# A nanobody against an rRNA methyltransferase from Bacillales

An aspartate sits in a helix of this Bacillales rRNA methyltransferase, between a lysine and a leucine. A binder approaching it meets a negative charge, a positive charge and a hydrophobic side chain in close succession. The binder here is a 123-residue nanobody. All structures and changes in binding come from computation, not measurement.

The target sequence, which may be one domain of the enzyme: MWIKGNGRLISITDESRVKFRTNISKSILDQLNKLAIENNTHVNYLIESGLVAVLSEGFISYNKELRPKDRVQYKTTYDKDLLENVKQFAKQHGLFINDVIEYSVKHINLENIKNSAYRNRVE

The starting nanobody: QVQLQESGGGLVQPGGSLRLSCAASGFTLSSLWMNWVRQAPGEGREWVSSIRGSDGSTYYADSVKGRFTIARDNVKNTLYLLMDSLKSDDTAVYYCARSYMNPRDLLDTLVSWGQGTQVTVSS

A model of the two together, with the target as the first chain:
Amino acid sequence: MWIKGNGRLISITDESRVKFRTNISKSILDQLNKLAIENNTHVNYLIESGLVAVLSEGFISYNKELRPKDRVQYKTTYDKDLLENVKQFAKQHGLFINDVIEYSVKHINLENIKNSAYRNRVE
Amino acid sequence: QVQLQESGGGLVQPGGSLRLSCAASGFTLSSLWMNWVRQAPGEGREWVSSIRGSDGSTYYADSVKGRFTIARDNVKNTLYLLMDSLKSDDTAVYYCARSYMNPRDLLDTLVSWGQGTQVTVSS
Repeated sequence: MWIKGNGRLISITDESRVKFRTNISKSILDQLNKLAIENNTHVNYLIESGLVAVLSEGFISYNKELRPKDRVQYKTTYDKDLLENVKQFAKQHGLFINDVIEYSVKHINLENIKNSAYRNRVE
Repeated sequence: QVQLQESGGGLVQPGGSLRLSCAASGFTLSSLWMNWVRQAPGEGREWVSSIRGSDGSTYYADSVKGRFTIARDNVKNTLYLLMDSLKSDDTAVYYCARSYMNPRDLLDTLVSWGQGTQVTVSS
């Protein structure tokens, strides 16, 4: 991973990704793990695909009384700019970030994920 | 309400140059990633170049590094692709698109597309 910068080669680390910890329903994580295996991809890519779909729609219909009771700690990497947009979206709607992440799972477009599954690995 | 309109394509001889423009409305270019993607006849879409909204960092596919330059004018809200040393392999419809994240590894995260502008490199 080398680019030309200022007349010399420099090494690029993937500074566009950040680690982020939150609590996610265990049942939803199990579904995501199964989908990741079936589609030869990673759980964080699935989450990111769903989050982009929700942000693009610009609307979330969330029932706070249906918040899952089985949330467990989950830490993975996300695109830094996507995560900032999701934080702002959650704030605008009076929701927690994990509410938006869990909501986004039903918006994952698996056909698009298959087309992207063979790109560079990310942690 | 979001609109992207590409222009500046045309017929050019190998080794020639073109400047593509993408006029944006309904959002501010600096708030998002802006991207160029191309599609040759009978081929899938290929990521070409991106500029990160927040800090102006630029990224290029290996196939265009050193020949193409992505730029933006935040006052005119217009994205550019300056193409030099054009080859027949660069023949394609070129689209601009916006994204909430770096799309290099996940093209399905590109949202809001223009209608495209044709670039033909032929003698």

Numbering runs sequentially along each chain and follows no antibody scheme. At the start, the aspartate, target D81, is met by binder W33 from CDR1 and R52 from CDR2. The binder's CDR3 spreads across the neighbouring surface, which includes target Y45, E48, V52, L55, L82 and N112.

## The CDR2 contact with target D81

Trial 1 makes R52Y in CDR2, and predicted binding is greatly reduced. The arginine forms a salt bridge with target D81, although it also lies near the like charge of target K80. With tyrosine, the nanobody cannot be placed reliably on the target. A phenol can donate a hydrogen bond but has no positive charge, so the lost ion pair is a likely cause.

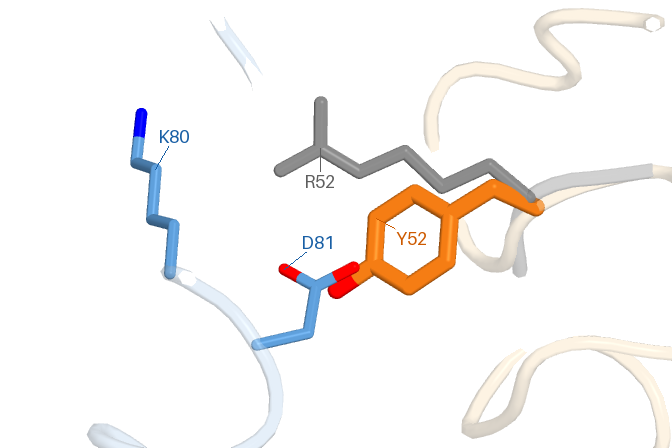
R52Y laid onto the earlier design's pose, with the old side chain in gray, the new one in orange, and target K80 and D81 in blue. Here and below, any dashes link polar atoms that lie close in one sampled model; the text follows the consensus of the predictions, so the two can differ.

## CDR3 across the target surface

Trial 2, R104E in CDR3, leaves predicted binding essentially unchanged. The arginine only grazes target N120. In a shifted pose, the glutamate pairs with target R121 but approaches the negative charge of target D14. Binder L106 also leaves target Y45, and the hydrogen bonds from binder L107 and D108 disappear. The new salt bridge may simply offset these costs, and the substitution is not kept.

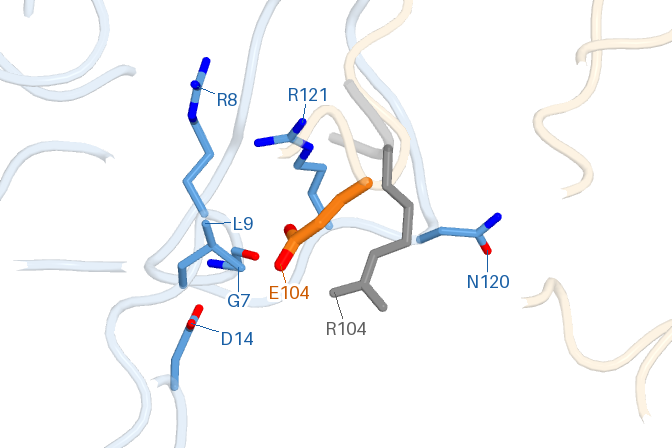
R104E with target residues including D14, N120 and R121.

In trial 3, V111Y near the end of CDR3 underperforms in silico. The valine makes glancing contact with target V52 and S56, while the tyrosine variant has no dependable pose. A light contact need not mean spare room: an aromatic ring may be too large to fit against this helix.

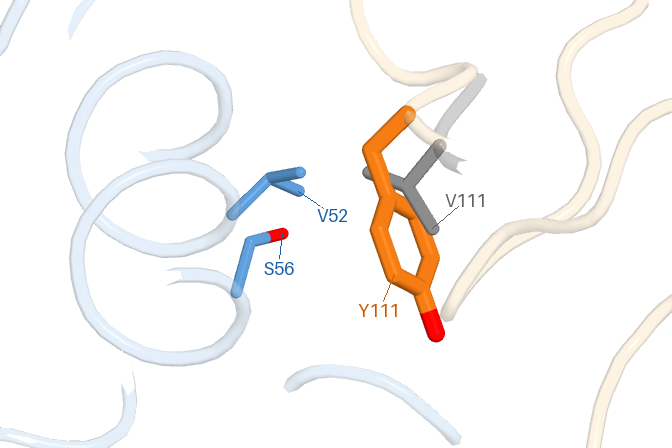
V111Y beside target V52 and S56.

Trial 4 introduces L106Y in CDR3, which is predicted to bind about as well as the start. The leucine rests against target Y45, and the tyrosine keeps that contact while also reaching target Y118. Meanwhile, hydrogen bonds are lost between the binder's L107 backbone and target S116, and between binder D108 and target S49. Extra aromatic packing appears to be traded for polar contacts, and leucine stays.

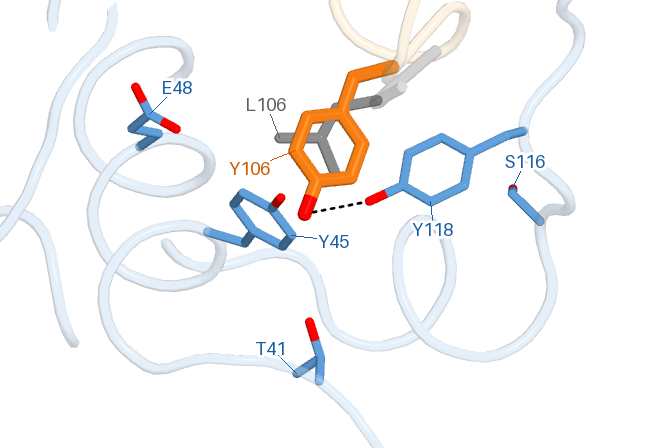
L106Y among target T41, Y45, E48, S116 and Y118.

With L107D, at the next CDR3 position, trial 5 leaves the modelled interaction about as strong as before. The leucine's backbone hydrogen-bonds to target S116, whereas the aspartate merely brushes target N112. As the pose shifts, binder R52 and V111 gain packing against target S16 and S56, respectively. Binder L106, D108 and T109 lose their contacts with target Y45, S49 and V52. These changes seem to balance, and the starting nanobody remains the best design so far.

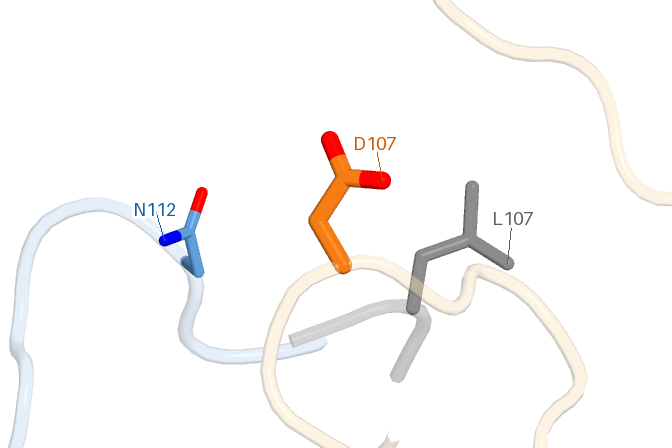
L107D near target N112, with the old binder laid onto the new pose.

Trial 6 makes N102Y in CDR3, and predicted binding is improved. Both residues have a backbone hydrogen bond to D79, in a target strand, but the tyrosine also lies against target S16. The pose adjusts, giving up the hydrogen bonds of binder L107 and D108 and the packing of binder T109 on target V52. The broad ring plausibly adds useful surface at a point already held by the backbone, though the contacts alone do not show why this outweighs the losses. N102Y is carried forward.

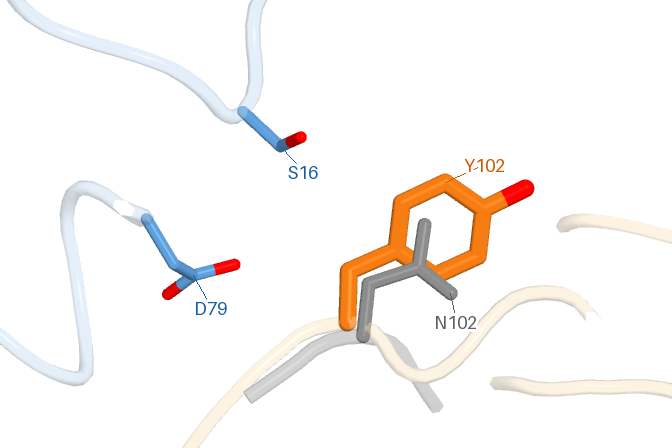
N102Y with target S16 and D79.

## The loops around target D81 and L82

Trial 7 adds S54R in CDR2, with no appreciable change in predicted binding from the N102Y design. The serine lies at the edge of contact with target D81, and the arginine is similarly marginal against target E84. No salt bridge forms, which suggests that a positive charge gains little merely from being near acidic residues. Serine is retained.

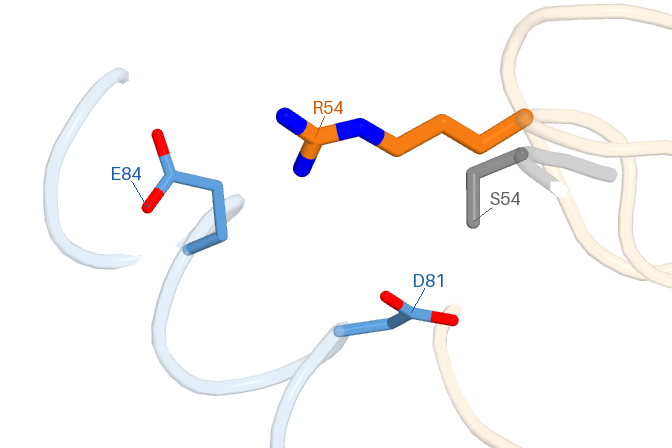
S54R near target D81 and E84.

In trial 8, Y100R in CDR3 makes the modelled interaction much weaker. The tyrosine nestles against target L55 and S56 and hydrogen-bonds to the backbone of that leucine, while its own backbone bonds to that of target L82. No trustworthy pose emerges with arginine. It could in principle keep the bond between backbones, but a flexible, charged chain is probably a poor replacement for a flat ring on this surface.

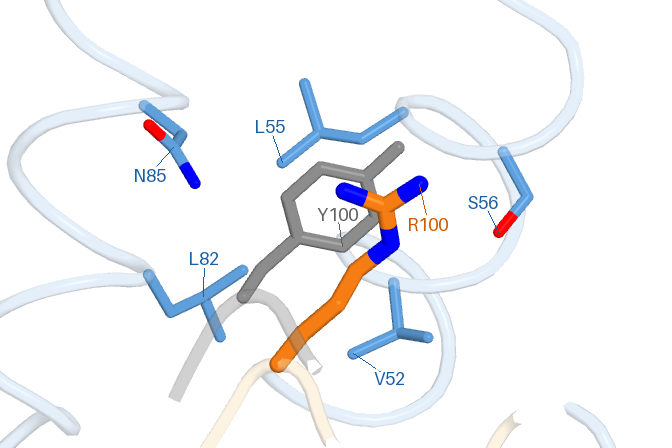
Y100R among target V52, L55, S56, L82 and N85.

Trial 9 tests R52H in CDR2, and the variant is predicted to bind far worse. The salt bridge to target D81 disappears, and the nanobody adopts a different pose in which histidine hydrogen-bonds to the side chain and backbone of target S56. Shorter than arginine and mostly neutral at physiological pH, histidine seems unable to hold the original arrangement.

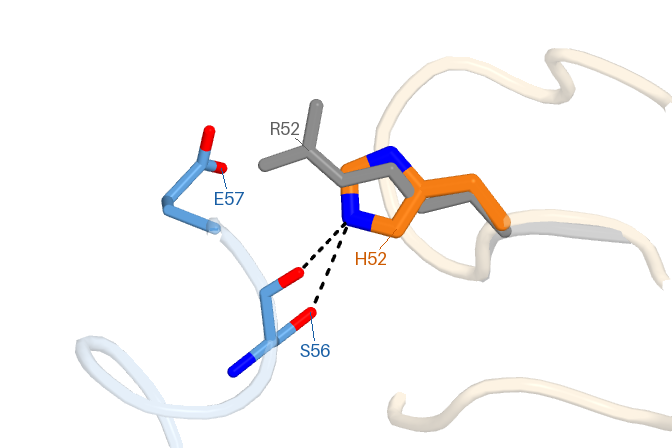
R52H with target S56 and E57, the old binder laid onto the new pose.

R52T, in trial 10, underperforms by a wide margin in silico. Arginine's ion pair with target D81 is removed, and the binding geometry becomes uncertain. Threonine is polar, but it probably lacks both the reach and the charge to engage the carboxylate.

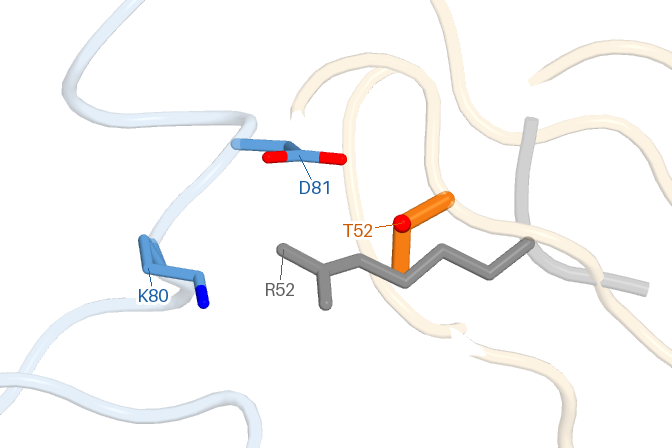
R52T beside target K80 and D81.

Trial 11 makes M101I in CDR3, and predicted binding falls sharply. The methionine fits among target E48, D79 and L82, where two helices and a strand contribute to the surface. The isoleucine variant cannot be positioned with confidence. Both side chains are hydrophobic, so shape is the likely difference: methionine is slender and flexible, while isoleucine branches next to the backbone.

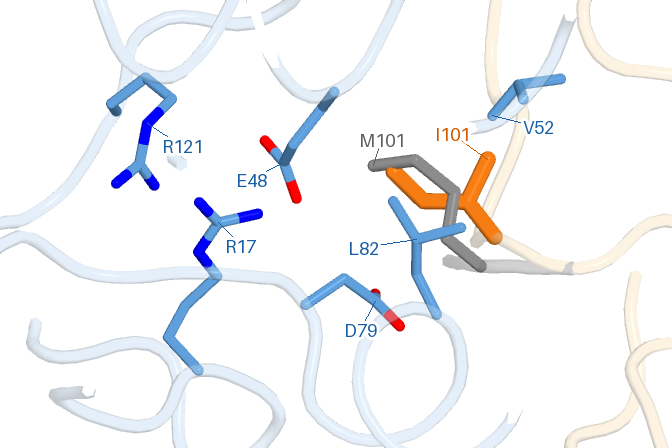
M101I with target residues including E48, V52, D79 and L82.

With W33Y in CDR1, the modelled interaction in trial 12 gets far weaker. The tryptophan both presses against target D81 and hydrogen-bonds to it, whereas the tyrosine variant yields no reliable complex. Tyrosine is also an aromatic donor, so the result suggests that the indole's size, or the exact position of its NH, matters.

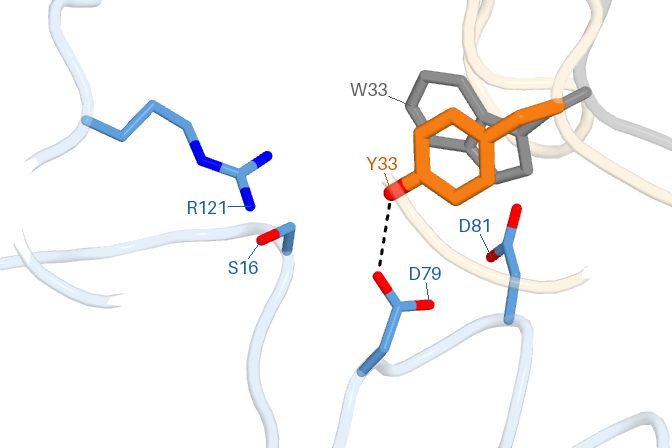
W33Y with target S16, D79, D81 and R121.

Trial 13 places R52I in CDR2, and predicted binding is greatly reduced. Isoleucine cannot replace the salt bridge to target D81, and no convincing pose is found. Tyrosine, histidine, threonine and isoleucine differ widely, yet none offers a positive charge on a long side chain. That feature appears to be worth more than any repulsion from target K80. The N102Y design remains the best design so far.

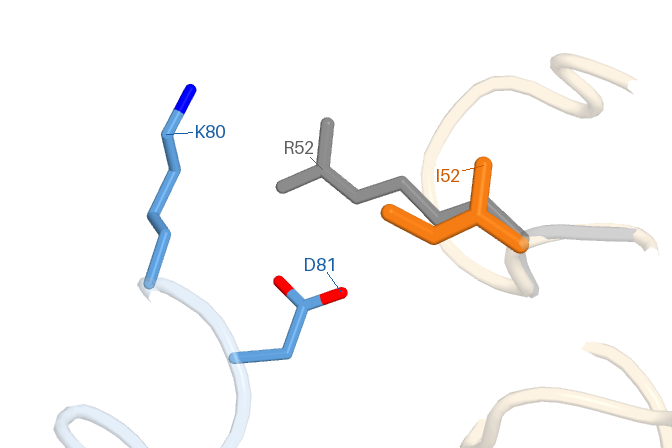
R52I laid onto the earlier design's pose, beside target K80 and D81.

## CDR3 between target N112 and I12

Trial 14 makes D108S in CDR3, and predicted binding is greatly improved. In the best design so far, the aspartate leans on target N112 but no longer hydrogen-bonds to target S49. The serine only skims target S49, V52, N112 and I113, and the main changes occur elsewhere as the pose shifts. Binder M101 gains packing on target V52, and binder R104 settles against target Y45, although near the like charge of target R17. Binder Y102 leaves target S16.

One reading is that a carboxylate without a partner is costly beside hydrophobic residues, and that a small, neutral side chain lets the loop seat better. D108S is carried forward with N102Y.

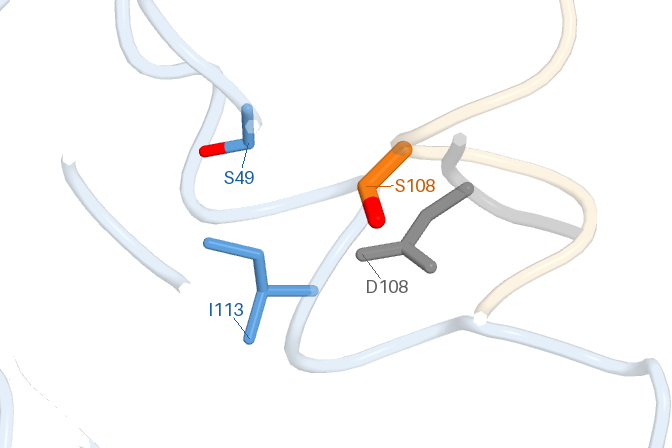
D108S near target S49 and I113, with the old binder laid onto the new pose.

In trial 15, S108G at the same position underperforms heavily in silico. Serine's light contacts give way to backbone hydrogen bonds with target N112 and S116, and the pose moves. Binder L106 and T109 regain packing on target Y45 and V52. Binder R104 escapes target R17 but loses its packing on target Y45 and a salt bridge to target E48. Removing the charge at position 108 therefore seems insufficient, and glycine's flexibility may let the loop slip from the arrangement that serine supports. Serine stays.

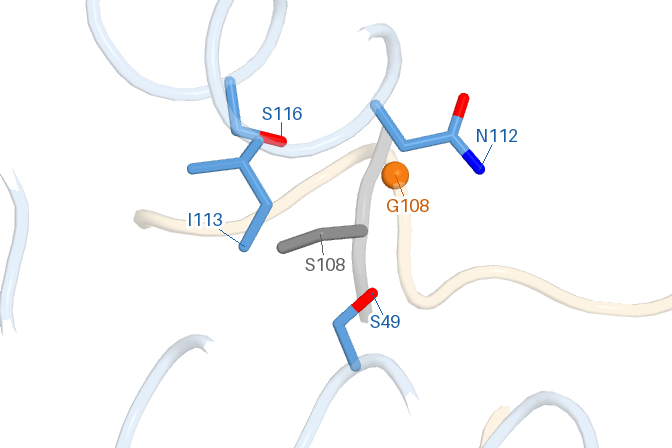
S108G among target S49, N112, I113 and S116.

Trial 16, Y102N, restores the starting residue at this CDR3 position, and the design is predicted to bind much worse. The backbone hydrogen bond to target D79 survives, but the ring's packing, now against target I12, is lost. In the shifted pose, binder Y100 loses its packing on target S56 and binder M101 leaves target V52. New packing by binder L106, S108 and T109 apparently does not compensate. Tyrosine thus outperforms asparagine in silico with either aspartate or serine at position 108.

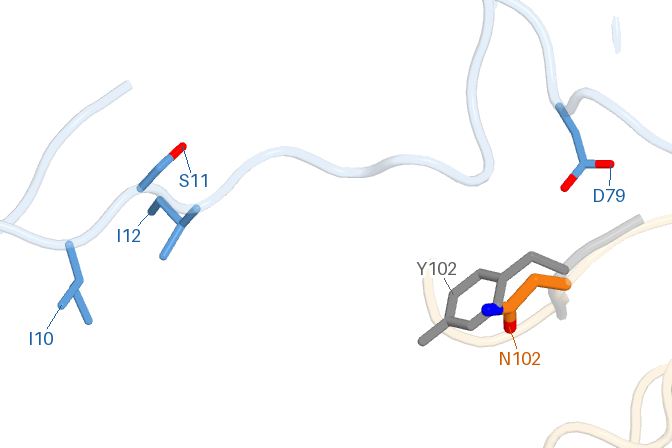
Y102N with target I10, S11, I12 and D79.

## The interface as a whole

The best design overall carries N102Y/D108S. It is predicted to bind far better than the start, and its interface is modelled with confidence.

Its sequence: QVQLQESGGGLVQPGGSLRLSCAASGFTLSSLWMNWVRQAPGEGREWVSSIRGSDGSTYYADSVKGRFTIARDNVKNTLYLLMDSLKSDDTAVYYCARSYMYPRDLLSTLVSWGQGTQVTVSS

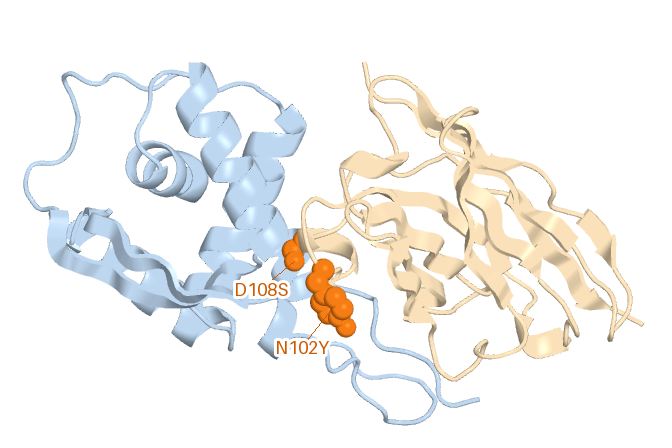
The whole final complex, with the target in pale blue, the binder in pale orange and the side chains that differ from the start as orange spheres.

The predictions favor a binder that meets target D81 with tryptophan at position 33 and a long, positive side chain, arginine, at 52. In CDR3 they favor tyrosine at 100 against target L55, S56 and N85, unbranched methionine at 101 among target E48, V52, D79 and L82, and tyrosine at 102 against target I12. Position 108 does best with small, neutral serine, and compact valine is preferred to tyrosine at 111.

Binder positions 54, 104, 106 and 107 each tolerate the substitution tried, but only earlier poses were tested. R104 in particular may matter more in the final design, where it engages target Y45 and E48. The packing of binder W47 and P103 on target W2, and of binder Y59 on target I12, is untested.

The predictions argue against removing the charge at 52, replacing the rings at 100 and 102, or placing aspartate or glycine at 108. They also disfavor the seemingly conservative W33Y and M101I, which suggests that this target asks for particular side-chain shapes as well as suitable chemistry.